Side-chain swaps in a minibinder against a tail assembly chaperone

The binder covers a mostly helical face of the target, a tail assembly chaperone. Leucine, methionine and aromatic side chains form a greasy patch there, with acidic residues along its edge and a proline-containing loop at one end. The binder, 91 residues long, meets this face mainly with its first two helices. Every structure and binding outcome here is predicted by computation, and none is measured.

Target sequence: MRLGDIYGIPKEQEFPFGKLKFSPINIDYWIRLERDYGKSIEDFANTSPDNPLRTLDVLLSMLHCATYPYVKEEHTFESWMDVLAQYATAYPVLVEWFLLYVNESLAPPDGKKGKVSRPKS

Starting binder: MLEKVKEVLRRIASAKLSDEEKAQKLLNTAKFTAILLQQLKDHPSAATEKNRKDFLEILAMLRKINGGKFPEVSEQLKEVEKMIDEVFDNN

Predicted structure:
């Protein structure tokens, strides 16, 4: 059993336009994202409302990377563009949910495992 | 992002598409462009001159490929032009 298998199972989520399945946001995900889309965890961390076109480019790459393992046909930028164009209300709902999903995977473990193992000298 | 939209338009222009396929692809691209413009409308600090030039080029590409042939696309392109003016010109 690999470490990535321990930290995640795929997540299904219902949206107004239908149901999507998402890979876990684990180490394997970030490797695939950088390898196949040229985006990194740093690119995600540097997204900002003040640069919405760059932010959307990063987020659509991340969405594509997360959903790609569960579709039988090729997903491309054009195919995602087509989906979002047909479901004009889809963008805010999808992006808001996906940001929560990604950020939950980056949150520190629950409370009892303190990170105060390094006192000041 | 805007270069990716231009790449899609170049593919549509060179592809052998039926009239129905071309109209749908042009309409989808125009609607997606409107979504991007709405993002800039909501975040006006991102309404740069470079972005303005890119959106005007995308509009021109859409108009050239459409050639006035598909009325529903022509109507969507009027909306895109209006949004470009709203985002970049303050009226």
């Amino acid at each position: 059993m690999r470490l990535g298998d321990i930290y995640g199972i795929p997540k299904e989520q219902e949206f107004p336009f239908g149901k999507l399945k998402f890979s876990p946001i684990n180490i394997d995900y970030w490797i695939r994202l950088e390898r196949d889309y040229g985006k990194s965890i740093e690119d995600f961390a540097n997204t900002s409302p003040d640069n919405p076109l760059r932010t959307l480019d990063v987020l659509l790459s991340m969405l594509h990377c997360a959903t790609y393992p569960y579709v039988k046909e090729e997903h491309t930028f054009e195919s995602w563009m087509d989906v979002l164009a047909q479901y004009a209300t889809a963008y805010p709902v999808l992006v808001e949910w996906f940001l929560l999903y990604v950020n939950e995977s980056l949150a520190p473990p629950d409370g009892k495992k303190g990170k105060v193992s390094r006192p000041k000298s | 992002m805007l270069e990716k939209v231009k790449e899609v338009l170049r593919r549509i222009a060179s592809a052998k598409l039926s009239d129905e396929e071309k109209a749908q692809k042009l309409l989808n691209t125009a609607k997606f462009t409107a979504i991007l413009l709405q993002q800039l409308k909501d975040h006006p600090s991102a309404a740069t001159e470079k972005n303005r030039k890119d959106f005007l080029e995308i509009l021109a590409m859409l108009r050239k490929i459409n050639g006035g042939k598909f009325p529903e696309v022509s109507e969507q392109l009027k909306e895109v032009e209006k949004m470009i003016d709203e985002v970049f010109d303050n009226n």

Each design is made from the best so far, called the working design, and compared with it. Swap positions always refer to the binder.

The first design swaps K to F at position 4, and the predicted outcome for target engagement is a large loss. In the binder's first helix, K4 forms a salt bridge with target D57 and lies against target F77. The variant has no reliable bound structure. A ring could suit F77 but cannot pair with an aspartate, so the missing charge is a plausible cause. The starting binder remains the working design.

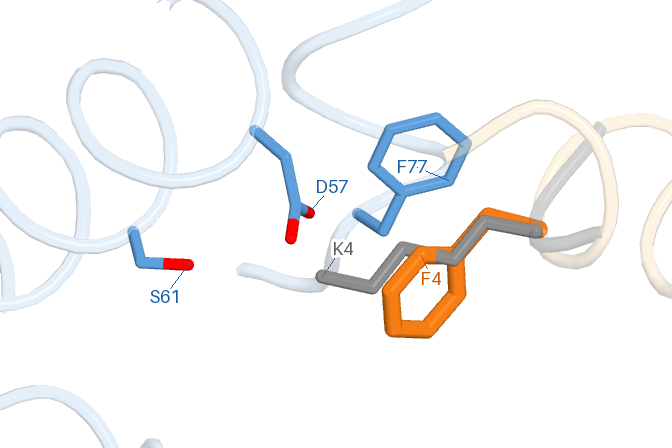
K to F at position 4, overlaid on the earlier pose near target D57, S61 and F77, with the old side chain gray, the new one orange and target residues blue. Here and below, any dashes link polar atoms that lie close in one sampled model; the text follows the consensus of the predictions, so the two can differ.

With I to R at position 35, predicted affinity falls. The isoleucine, in the second helix, only grazes target L84. Arginine hydrogen bonds to target Q86 and T89 and rests against T89 and A90, but the binder shifts, and its M1, K4 and V8 all leave target F77. The new polar contacts apparently do not repay that loss, and the swap is dropped.

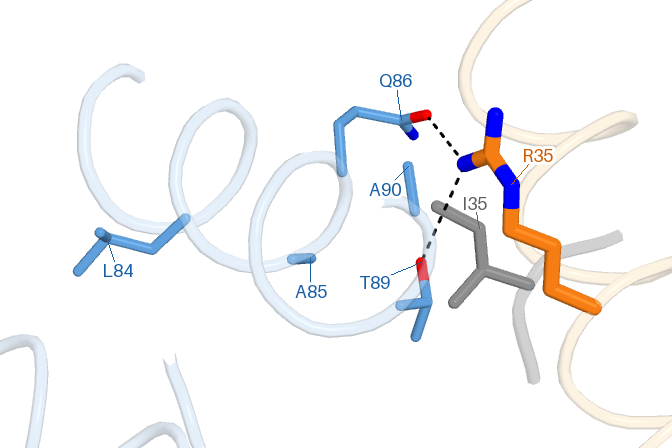
I to R at position 35, with target L84, Q86, T89 and A90.

Changing A to Y at position 46 decreases the binder's computed affinity. This loop alanine sits against target P52. Tyrosine keeps that contact, reaches target D50 and hydrogen bonds to its backbone. These added contacts do not explain the decline. Alanine stays.

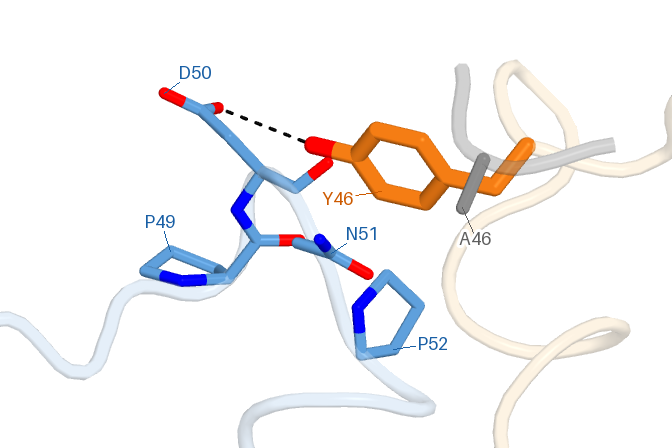
A to Y at position 46, with target P49, D50 and P52.

The next design pairs R to P at position 11 with K to L at position 25, and the modelled result is a large loss. Binder R11 forms a salt bridge with target E78, and binder K25 with target E78 and D82. No dependable complex emerges. Both swaps remove positive charge facing acids, and proline may also disrupt the first helix, so their effects cannot be separated. Neither is kept.

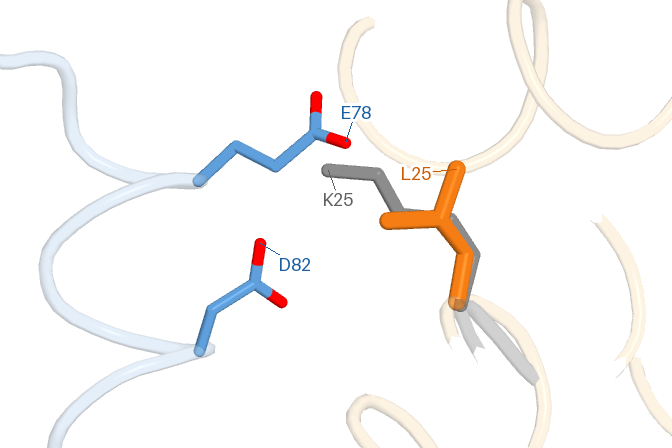
K to L at position 25, overlaid on the earlier pose near target E78 and D82.

For the variant with K to M at position 4 and K to R at position 25, expected affinity falls steeply. Its placement on the target is uncertain. Methionine gives up the salt bridge to target D57, while arginine retains a charge for target E78 and D82. Suspicion leans toward position 4, though neither swap is tested alone. Both are discarded.

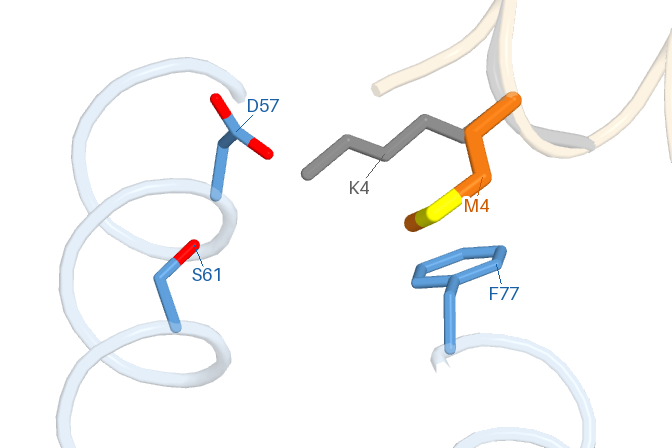
K to M at position 4, overlaid on the earlier pose near target D57, S61 and F77.

Swapping L to Y at position 36 along with H to I at position 43 greatly decreases predicted affinity. Binder L36 nestles against target L53 and L56, while the binder's loop residue H43 touches target P49 and P52 and hydrogen bonds to the P49 backbone. The model finds no convincing fit. Tyrosine may crowd the leucines, and isoleucine's side chain cannot hydrogen bond; either could matter. The working design stands.

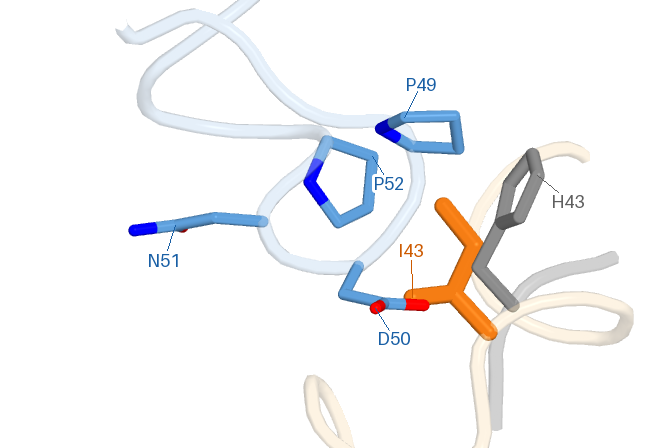
H to I at position 43, overlaid on the earlier pose near target P49, D50 and P52.

The computed outcome of K to I at position 25, on its own, is a large loss. A hydrocarbon side chain replaces the second-helix lysine that pairs with target E78 and D82, and no trustworthy complex remains. This suggests that the acidic pair needs a positive partner, which in this design K25 helps supply. The lysine is retained.

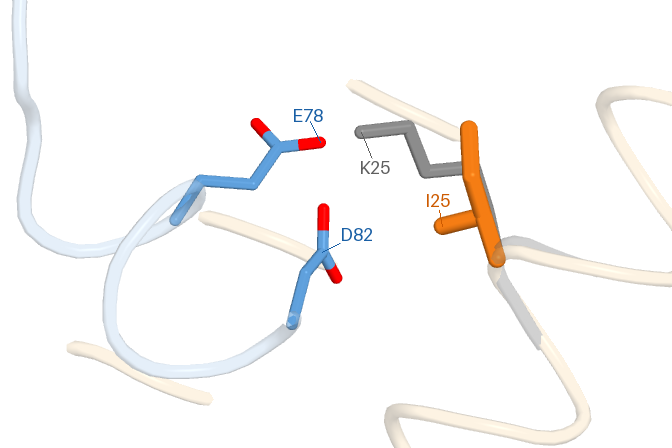
K to I at position 25, overlaid on the earlier pose near target E78 and D82.

With M to E at position 1 and L to G at position 36, modelled affinity falls sharply. The binder's terminal methionine lies across target L56, D57, L60 and F77, and its L36 covers target L53 and L56. The variant cannot be placed reliably. Glutamate would bring negative charge near D57, while glycine removes a greasy side chain and may loosen the helix. Blame cannot be divided, and both are dropped.

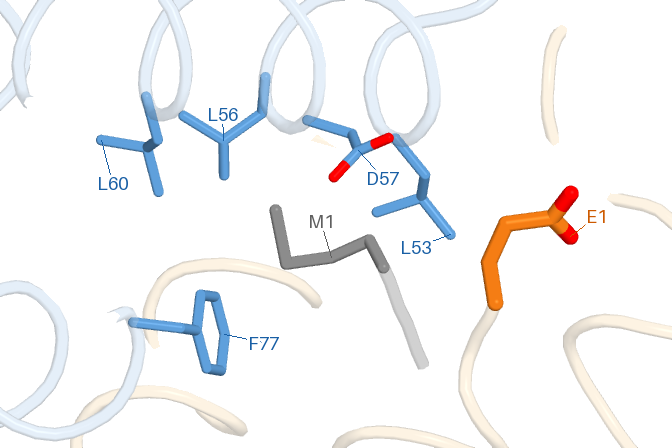
M to E at position 1, overlaid on the earlier pose near target L56, D57, L60 and F77.

Replacing F to V at position 32 greatly decreases expected affinity. From the second helix, the binder's ring reaches into the hydrophobic group of target L60, F77, M81 and L84. With valine there is no credible bound arrangement, probably because it is too short to span that surface. Phenylalanine stays.

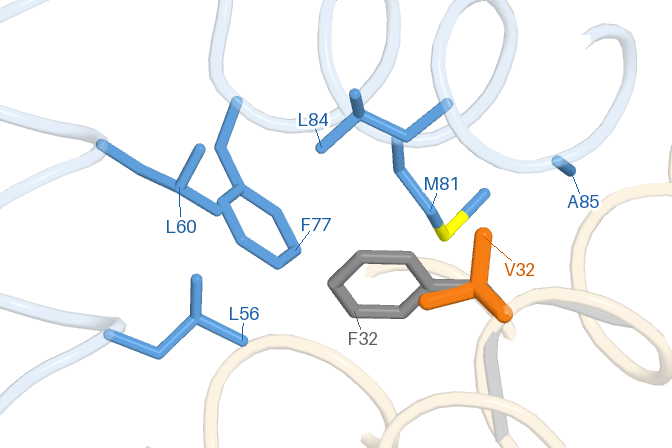
F to V at position 32, overlaid on the earlier pose near target L60, F77, M81 and L84.

For K to R at position 4 together with K to W at position 31, the predicted outcome is a large loss. Binder K4 pairs with target D57, and binder K31 leans on target A85. The bound structure is left unresolved. Arginine preserves the charge, whereas tryptophan puts a bulky ring beside a small alanine, making it the likelier but unproven culprit. The pair is set aside.

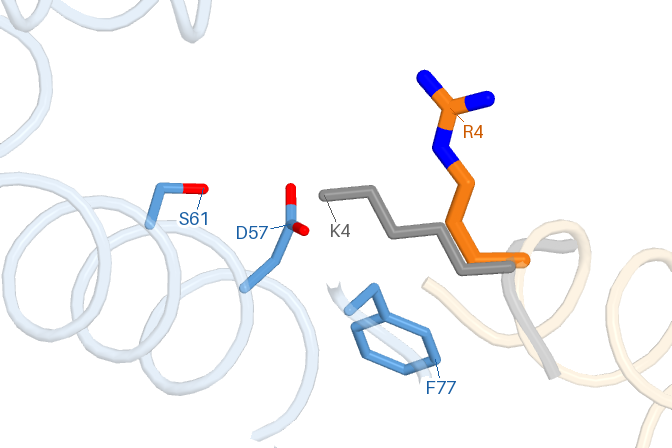
K to R at position 4, overlaid on the earlier pose near target D57, S61 and F77.

In the variant with L to M at position 36, computed affinity stays about level. Methionine touches target L53 and L56 just as leucine does, so a flexible hydrophobic chain of similar size seems an adequate substitute. With no clear gain, the working design keeps leucine.

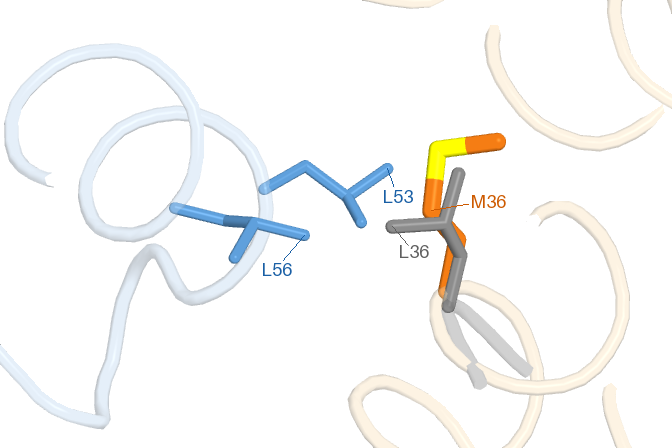
L to M at position 36, with target L53 and L56.

Changing V to R at position 8 increases the binder's predicted affinity. The first-helix valine touches target F77, E78 and M81. Arginine lies along E78, hydrogen bonds to its backbone and forms salt bridges with E78 and D82. Binder K25 gives up its bridges to those acids, binder T29 leaves target M81, and binder F32 gains target L56. Arginine seems to take over the role of K25, suggesting that the acids need a positive partner but can accept it from either helix. This becomes the working design.

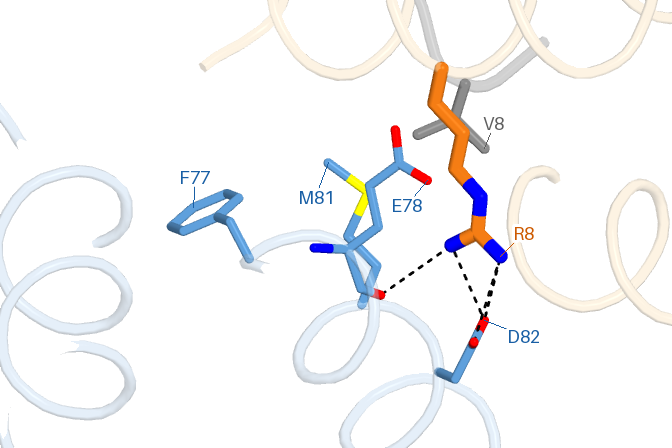
V to R at position 8, with target F77, E78, M81 and D82.

The modelled outcome of F to L at position 32 is a loss. The ring now spans target L56, L60, M81 and L84, while leucine reaches only M81 and L84. Binder M1 picks up target L60 and M81, but binder K31 leaves target A85. Leucine appears to have suitable chemistry and too little reach, and is not kept.

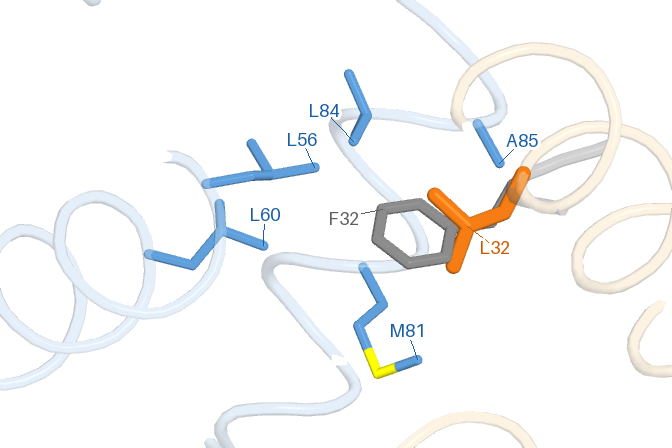
F to L at position 32, with target L56, L60, M81 and L84.

With M to Q at position 1 and F to M at position 32, expected affinity falls steeply. In the working design, binder M1 covers target L53, L56, D57 and F77, next to the patch under binder F32. No reliable complex is found. A more polar terminus and a missing ring could each weaken that hydrophobic cover, and both swaps are rejected.

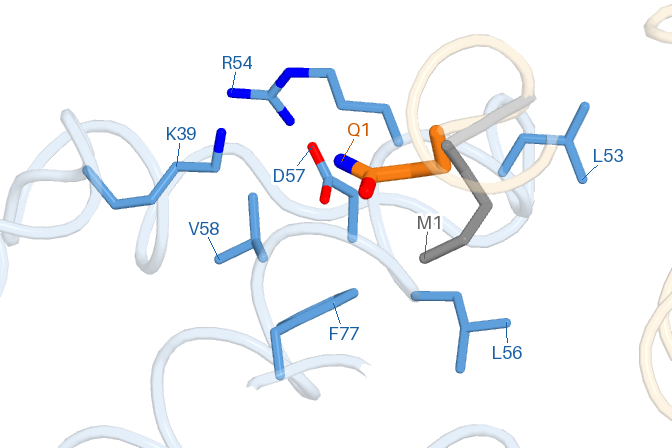
M to Q at position 1, overlaid on the earlier pose near target L53, L56, D57 and F77.

Swapping N to F at position 51 leaves predicted affinity essentially unaltered. The third-helix asparagine only brushes target L53. Phenylalanine settles against it, as does binder F55, but binder H43 loses its hydrogen bond to the target P49 backbone. These changes may cancel. The working design is unchanged.

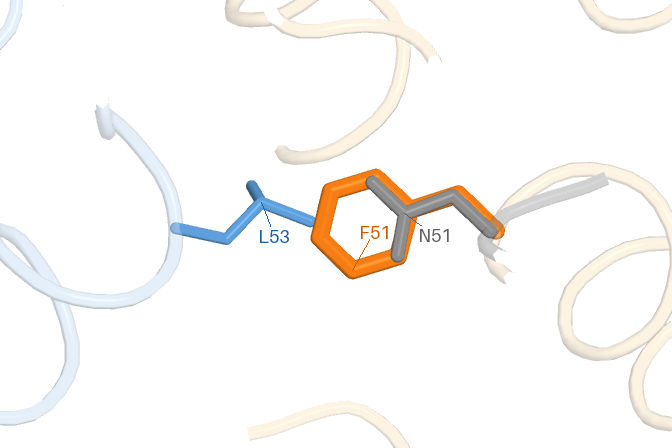
N to F at position 51, with target L53.

The computed outcome of L to I at position 36 is a large loss. Leucine here contacts target L53, whereas isoleucine meets target L56 instead. Binder F32 loses L56 and binder Q39 loses target P52, although new contacts form with target L60, M81 and Y91. Since methionine is tolerated in the earlier design, branching next to the backbone may be the problem, though the contacts only partly explain so large a drop. Leucine stays.

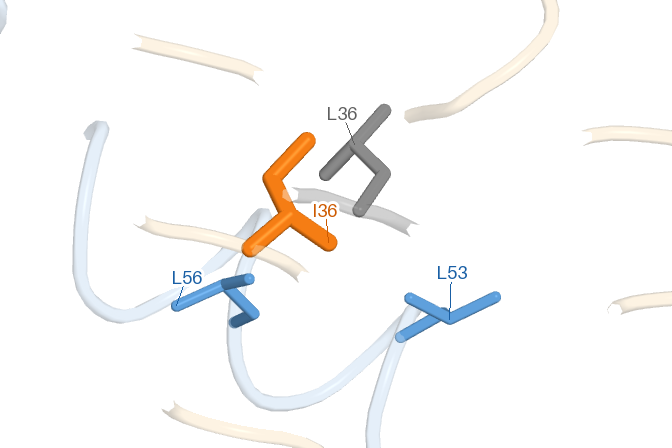
L to I at position 36, with target L53 and L56.

For the variant with N to T at position 28, modelled affinity falls. The second-helix asparagine hydrogen bonds to target D82 and fits against D82 and A85. Threonine keeps the bond but loses the close fit, and binder K31 also leaves A85. Shape seems to matter alongside hydrogen bonding, so asparagine is retained.

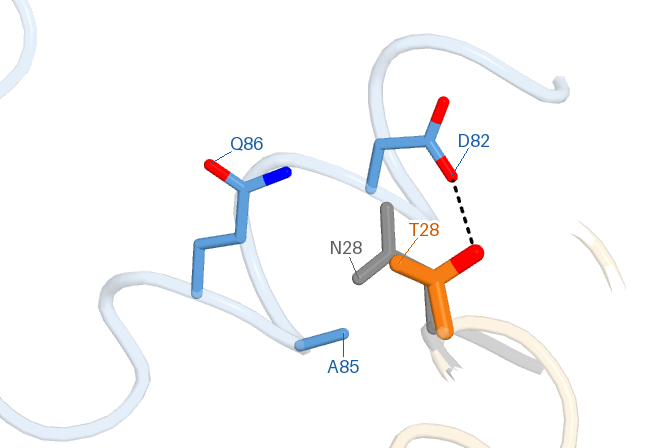
N to T at position 28, with target D82, A85 and Q86.

Changing F to N at position 32 greatly decreases expected affinity. Of the ring's target partners, L56, L60, M81 and L84, asparagine keeps only M81. Binder N28 and K31 also lose target A85, and binder I35 loses target L84. A small polar group probably leaves this greasy surface poorly covered and unsettles the neighbouring helix contacts. The swap is dropped.

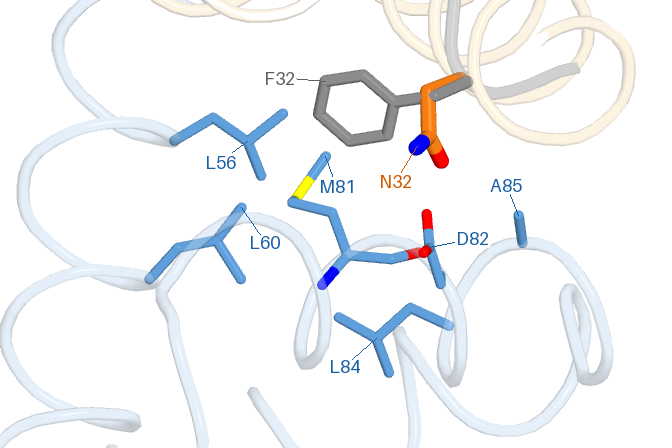
F to N at position 32, with target L56, L60, M81 and L84.

The predicted outcome of K to R at position 4 with Q to M at position 39 is an improvement. Arginine keeps the salt bridge to target D57 and the contact with F77, fits closely against D57 and adds a hydrogen bond to target S61. Like the lysine, it sits near the positive target K39. In the second helix, binder Q39 touches target P52, while methionine extends over P52, L56 and Y91, a surface suited to a nonpolar chain. Binder F55 also gains target L53. Either swap could drive the gain, and both are kept. Arginine is evidently acceptable at position 4 here, which adds to the suspicion of the earlier tryptophan at position 31.

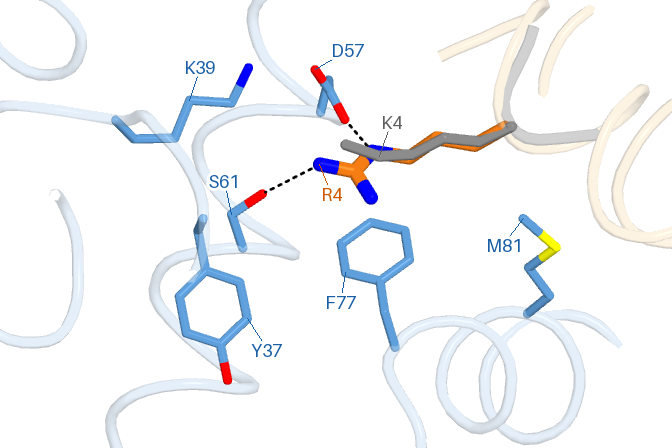
K to R at position 4, with target K39, D57, S61 and F77.

This last design is the best overall, carrying R4, R8 and M39. It is predicted to bind far better than the starting binder, with a confidently modelled interface.

Final binder: MLERVKERLRRIASAKLSDEEKAQKLLNTAKFTAILLQMLKDHPSAATEKNRKDFLEILAMLRKINGGKFPEVSEQLKEVEKMIDEVFDNN

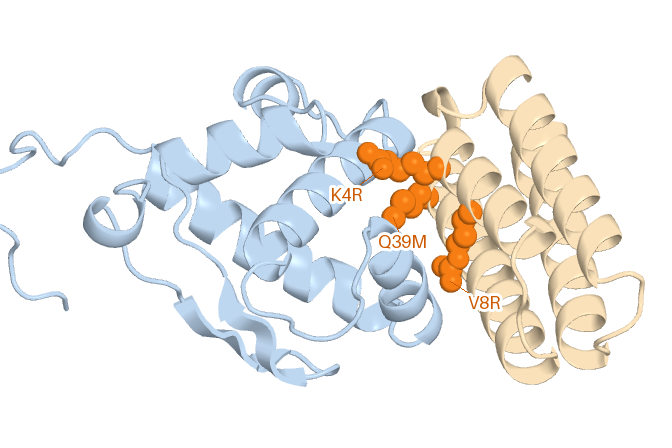
The final complex, with the target pale blue, the binder pale orange and side chains that differ from the start as orange spheres.

On this target, the predictions favor a well-filled hydrophobic centre edged with positive charge. Binder position 32 does best with phenylalanine over target L56, M81 and L84, and position 36 with leucine or methionine near target L53. Methionines at binder positions 1 and 39 extend that cover, although neither is tested alone. At the edge, the predictions favor a positive side chain at position 4 for target D57, and arginine at position 8 for target E78 and D82, alongside binder R11. Asparagine at position 28 suits target D82 and A85.

The predictions argue against smaller or polar residues at position 32, isoleucine at 36, threonine at 28, and removing a charge that pairs with the target's acids without supplying another. Extra contacts alone are no guide: arginine at 35 and tyrosine at 46 both add them yet lower predicted affinity, and phenylalanine at 51 brings no clear benefit.